# Nanobody designs against a Sel1 repeat protein

The target was a Sel1 repeat protein from *Eubacterium cellulosolvens*.

Target sequence: MQARLNFFDQLKSQGVKVEVPKSEKFDLIDKAARGDVEAAFLLAEGYAKGTRDCEKSPEKARKWAGYAAKRGNEDAQRLLLSLGKGKSHRGR

Starting nanobody, numbered sequentially: QVQLVETGGGLVQPGGSLRLSCTASGFDFDFQFMTWYRQAPGKQRELVAVISPEGDITNYTDSVRGRFTISRDNTKNMVYLQMNSLKPEDTAVYYCNVGLSDSWGQGTQVTVSS

Here is the predicted structure of the unmutated complex.
Amino acid sequence: MQARLNFFDQLKSQGVKVEVPKSEKFDLIDKAARGDVEAAFLLAEGYAKGTRDCEKSPEKARKWAGYAAKRGNEDAQRLLLSLGKGKSHRGR
Amino acid sequence: QVQLVETGGGLVQPGGSLRLSCTASGFDFDFQFMTWYRQAPGKQRELVAVISPEGDITNYTDSVRGRFTISRDNTKNMVYLQMNSLKPEDTAVYYCNVGLSDSWGQGTQVTVSS
């Protein structure tokens, strides 16, 4: 099993000087940009709660949760509902 | 399917400024790293700047750090390169790109006279 270089490691291999502190946020962004749907959900949750080195941002949380939800992530679907539209009570 | 259209190049005097624009389509723009490259005559294309999907992480090659600023407007699917304190060695065709892909537009020529 061989680890893939992240975006910034690939820049370094091309001789670009990159001084970005490693963080869980940056790792998740890199994975999500490369199509990792679970990483996109975790990033959205990080923005929703202000965790995983993310600033608290409901707007960024909705964007990344929407991305993951469209790609079938059920946790992201639930998170998106809780962020943007509120939970509906089953009232009649 | 990826389409990248660079504009804003031109002829400028040393010390001058230009703002390049890149219109992007055919991919999920909001969720990708975007880059600027440049290629001077007889040289290999080199990375100039990079910006994260949300715009909060940027980096630059050493020769432009402090003079160039990459930015993006995700509501318009646009990436920008503000180029200040231009030097003759900045003369090149400038290209935007999505991540490290092989998809290229026509580029925009920047010429710094001297």

All structures and binding outcomes here were computed, and none was checked by experiment.

## 1. F33W, P53R, L100F

Binder F33 (CDR1) lay against target F7, I29, D30 and A33, P53 (CDR2) against I29 and W64, and L100 (CDR3) against F7 and Q10. The mutant underperformed badly in silico. It had no reliable pose, perhaps because the larger side chains crowded the interface.

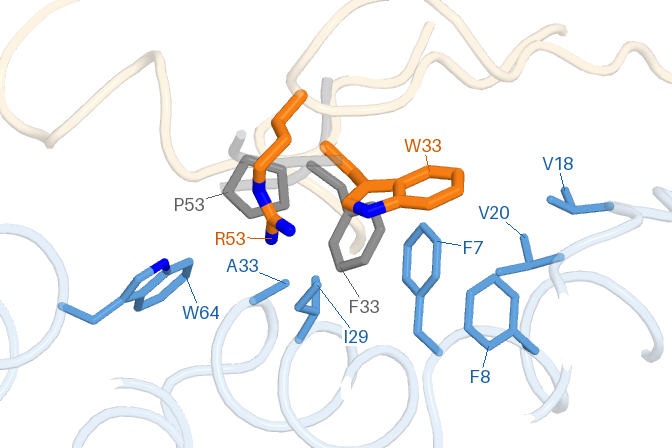
F33W and P53R near target F7, I29 and W64, with old side chains gray, new ones orange and target residues blue. The close-ups each come from a single predicted structure, whose polar contacts are dashed; the description keeps to bonds found in a majority of the models.

## 2. G99L, L100S

In CDR3, G99 grazed target F7, while L100 contacted F7 and Q10. This mutant ranked level with the parent, which was retained. L99 packed against F7 and S100 only brushed target R4, so gain and loss may have cancelled.

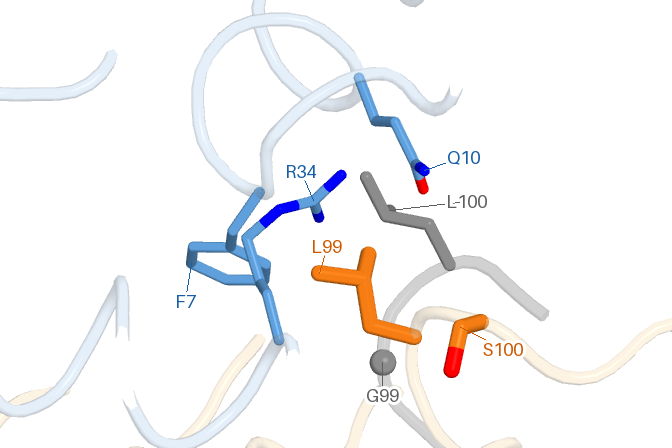
G99L and L100S near target F7, Q10 and R34, with the old binder overlaid on the new pose.

## 3. D30E, F31P, L100I

In CDR1, binder D30 skimmed target K63, and F31 rested on helical K63, W64 and Y67. L100 touched F7 and Q10. Predicted binding was far worse. I100 added target L11, but E30 found no stable partner and P31 lost K63. Proline probably covered this helix poorly.

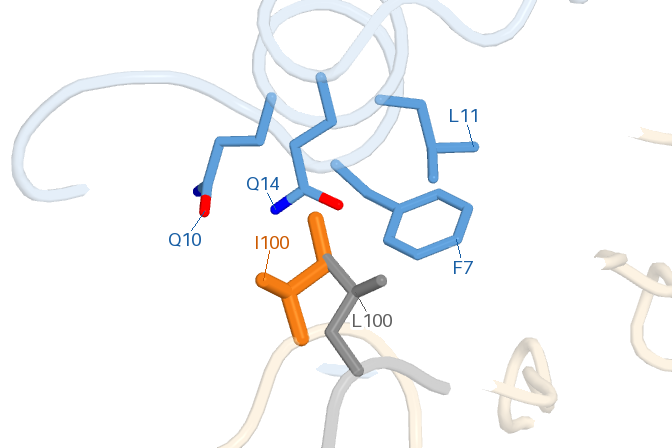
L100I with target F7, Q10 and L11.

## 4. F31L, G99Q

The parent's F31 covered target K63, W64 and Y67, and G99 hardly reached F7. The mutant ranked worse. L31 kept those partners, and Q99 hydrogen-bonded to the target A33 backbone, possibly displacing binder Q32, which lost that bond. Binder D28 also lost its salt bridge to R71.

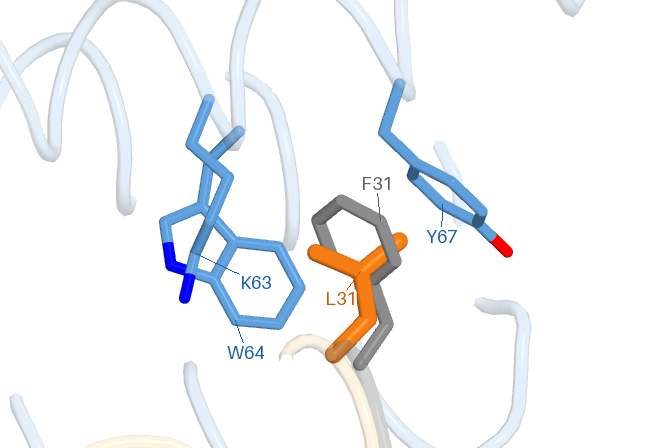
F31L with target K63, W64 and Y67.

## 5. D28S, G99A, L100R

D28 (CDR1) formed a salt bridge with target R71, G99 grazed F7, and L100 contacted F7 and Q10. The mutant outperformed the parent in silico and replaced it.

S28 gave up the bridge, while A99 packed on F7. R100 kept F7, hydrogen-bonded to Q10 and the L5 backbone, and paired with target D30, despite lying against positively charged R34. Binder D30 gained a backbone hydrogen bond to K63. The polar contacts around F7 plausibly helped, though no substitution was isolated.

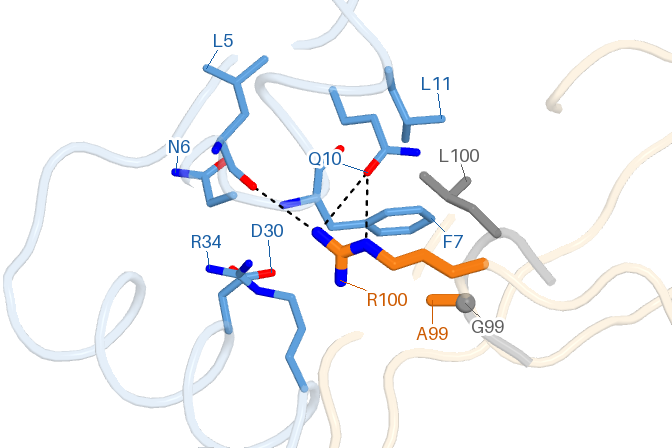
L100R and G99A with target L5, F7, Q10, D30 and R34.

## 6. D30Q, F31Y, I57R

Binder D30 had its backbone bond to target K63, F31 covered K63, W64 and Y67, and I57 (CDR2) touched F8 and F26. The result ranked far worse. All kept their partners, and Y31 added a bond to the K63 backbone. However, binder F33 lost F26, T35 lost F7 and R100 lost L5. A charge against target phenylalanines may have unsettled the fit.

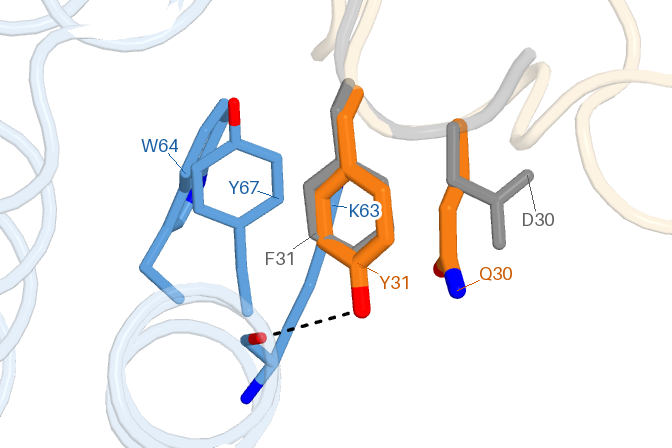
F31Y and D30Q with target K63, W64 and Y67.

## 7. F31L, R100F

F31 sat on target K63, W64 and Y67, while R100 bonded to L5, Q10 and D30. This pair was predicted to bind much worse. L31 retained its neighbours, and F100 packed on F7 and Q10 without arginine's polar bonds, a likely cost.

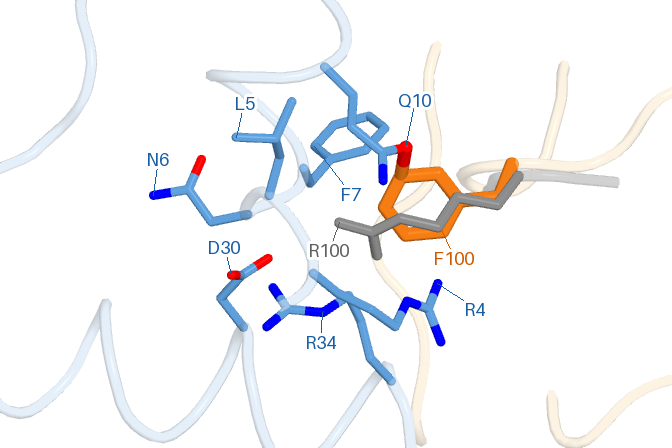
R100F with target L5, F7, Q10 and D30.

## 8. F33Y, I57T, R100K

Binder F33 contacted target F7, F8, F26, I29, D30 and A33. I57 shared F8 and F26, and R100 bonded to L5, Q10 and D30. In silico, the mutant underperformed heavily. Y33 kept only F7, F8 and A33, T57 shifted to P21, and K100 lost arginine's bonds and sat near positively charged R4. Both hydrophobic packing and polar anchoring apparently suffered.

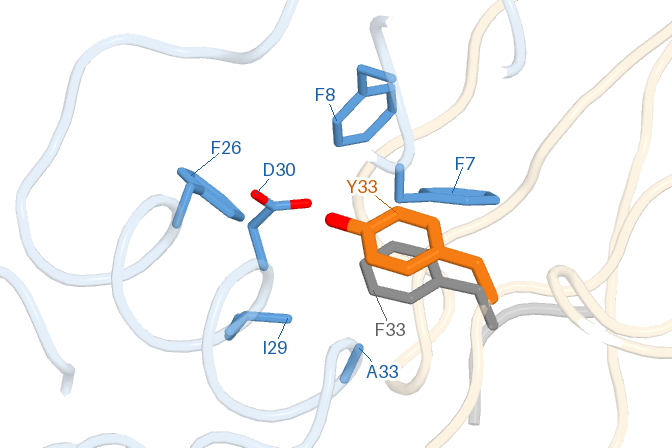
F33Y with target F7, F8, F26, I29, D30 and A33.

## 9. E54D, I57V, R100L

E54 (CDR2) touched target K60, formed a salt bridge with K63 and hydrogen-bonded to W64. I57 met F8 and F26, and R100 bonded to L5, Q10 and D30. The mutant ranked below the parent. D54 preserved glutamate's bonds and added target Y47, so likelier causes were V57 losing F8 and L100 offering only nonpolar packing.

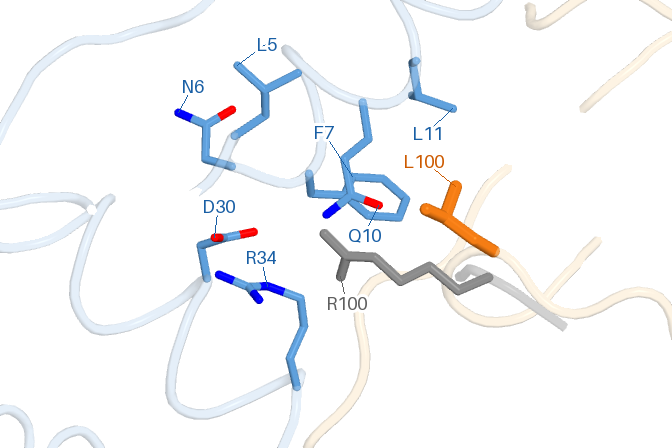
R100L with target F7, Q10, L11 and D30.

## 10. F31W, Q32W

In CDR1, F31 lay on target K63, W64 and Y67, and Q32 hydrogen-bonded to the A33 backbone. Predicted binding fell sharply. No dependable pose emerged, and adjacent tryptophans may have been too bulky.

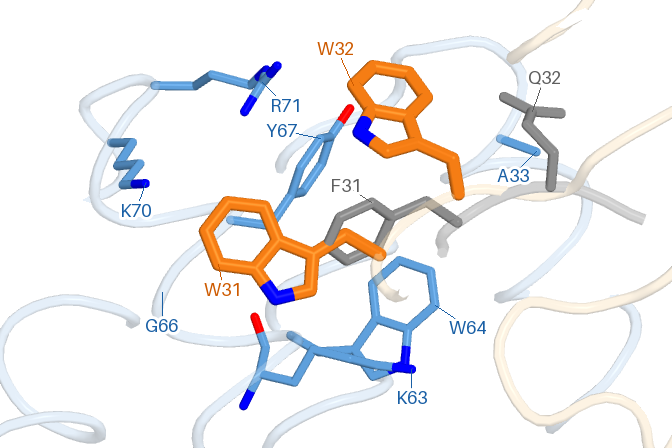
F31W and Q32W near target A33, K63, W64 and Y67.

## 11. D30G, T58L

Binder D30 bonded to target K63 through its backbone, and T58 (CDR2) had no lasting target contact. The mutant ranked better and became the parent. G30 kept the bond, which needs no side chain, and L58 gained no stable partner. The contacts did not explain the improvement.

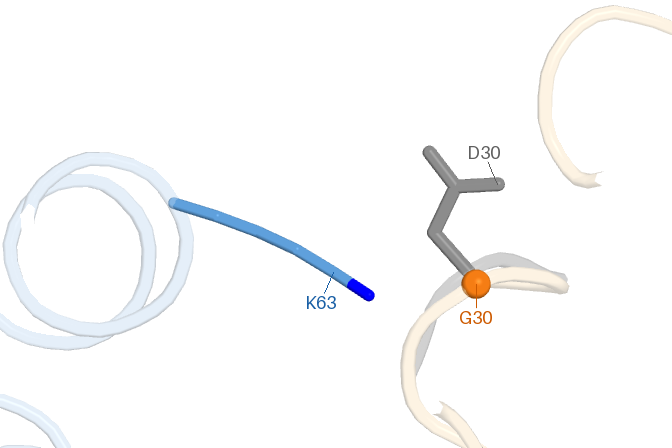
D30G with target K63.

## 12. F33L, D56E

Binder F33 spanned target F7, F8, F26, I29, D30 and A33. D56 (CDR2) paired with K25 near negatively charged E55. The substitutions ranked much worse. E56 behaved like aspartate, but L33 reached only F7 and I29, and binder I57 lost F8 and F26. Leucine probably underfilled this hydrophobic patch.

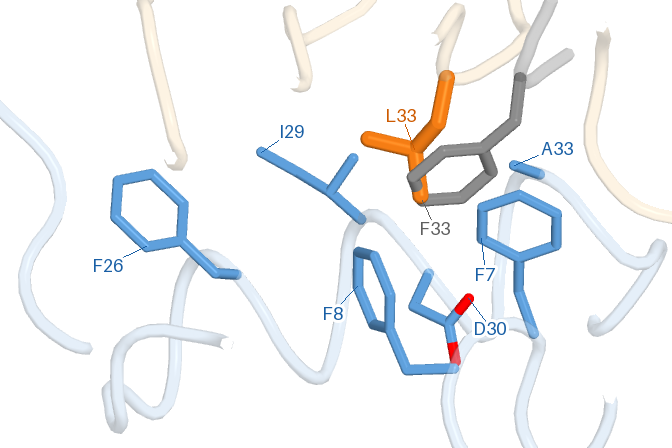
F33L with target F7, F8, F26 and I29.

## 13. S28R, V50Q

S28 lightly touched target R71, and V50 (CDR2) packed against F7 and F8. The mutant was predicted to bind far worse. R28 approached target K70 and R71, Q50 traded F8 for L11, and binder R100 lost F7 and L5. Charge repulsion and a polar amide among aromatic rings were both plausible causes.

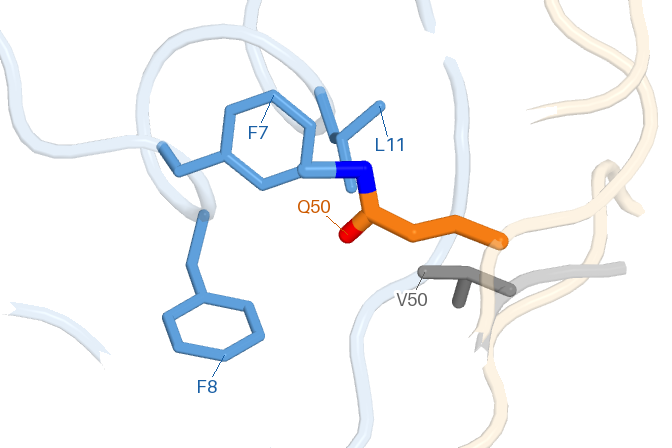
V50Q with target F7, F8 and L11.

## 14. V50I, R100Y

V50 contacted target F7 and F8. R100 bonded to L5, Q10 and D30 while lying against F7 and R34. This mutant outperformed the parent in silico and was carried forward.

I50 kept both phenylalanines. Y100 packed on F7, Q10 and R34 and hydrogen-bonded to target D30 and the F7 backbone, although binder F33 lost F7 and A33. Tyrosine may have preserved polar anchoring without repelling R34, but isoleucine's extra bulk could also have contributed.

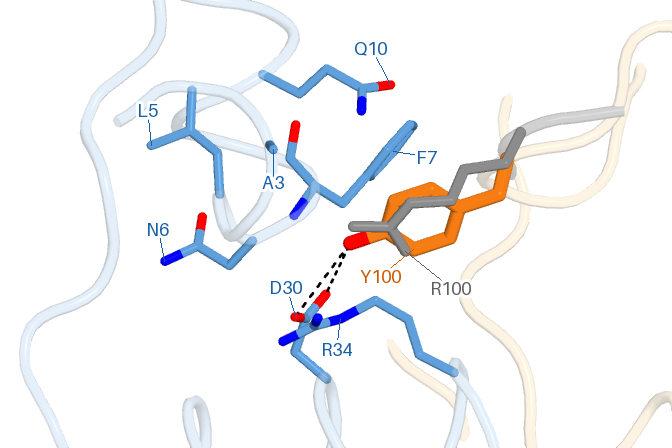
R100Y with target F7, Q10, D30 and R34.

## 15. F31Y, Y100W

F31 covered target K63, W64 and Y67. Y100 touched Q10 and R34 and bonded to F7 and D30. The mutant ranked far below the parent. Y31 kept its partners, whereas W100 retained only packing on F7, suggesting that tyrosine's size and hydroxyl suited the site.

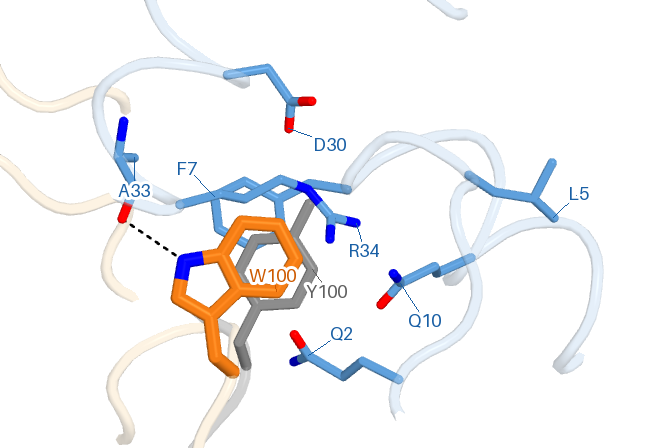
Y100W with target F7, Q10, D30 and R34.

## 16. Q32M, I50F, E54L

Q32 bonded to the target A33 backbone, I50 met F7 and F8, and E54 bonded to K63 and W64. In silico, the combination underperformed by a wide margin. F50 kept its partners, but M32 only brushed A33, and L54 packed without its polar bonds. Binder G30 and F31 also lost K63. Removing polar groups that had partners was probably costly.

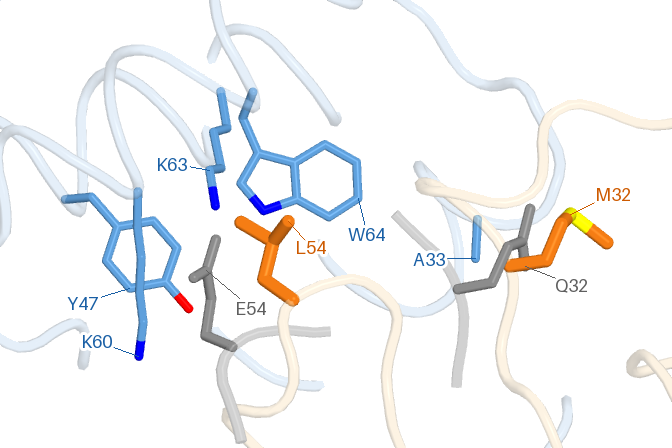
E54L and Q32M with target A33, K60, K63 and W64.

## Final design

Mutant 14 was the best overall, carrying D28S, D30G, V50I, T58L, G99A and L100Y. It ranked far better than the start, with a confidently predicted interface.

Final sequence: QVQLVETGGGLVQPGGSLRLSCTASGFSFGFQFMTWYRQAPGKQRELVAIISPEGDILNYTDSVRGRFTISRDNTKNMVYLQMNSLKPEDTAVYYCNVAYSDSWGQGTQVTVSS

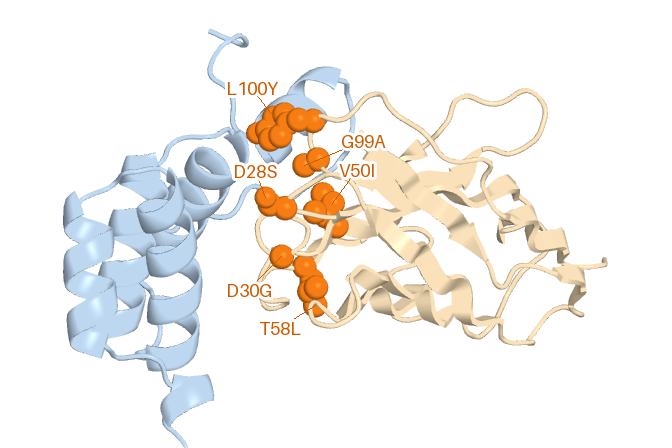
The final complex, with the target pale blue, the binder pale orange and substituted side chains as orange spheres.

## What the predictions favor

Substitutions were always combined, so preferences at single positions are inferences.

The predictions favor hydrophobic cover for target F7, F8, F26 and I29, supplied by binder F33, I50, I57 and A99. At binder position 100, they favor a side chain that both packs on F7 and bonds to target D30, as tyrosine and arginine did.

On the target's K63, W64 and Y67 helix, they favor binder F31, with an acid at 54 bonding to K63 and W64. Binder Q32 and D56 supplied further polar anchors at target A33 and K25.

Every mutant replacing F31 or F33 ranked worse. The predictions also argue against polar residues at binder positions 50 and 57, positive charge at 28 beside target K70 and R71, and nonpolar replacements for Q32 or E54.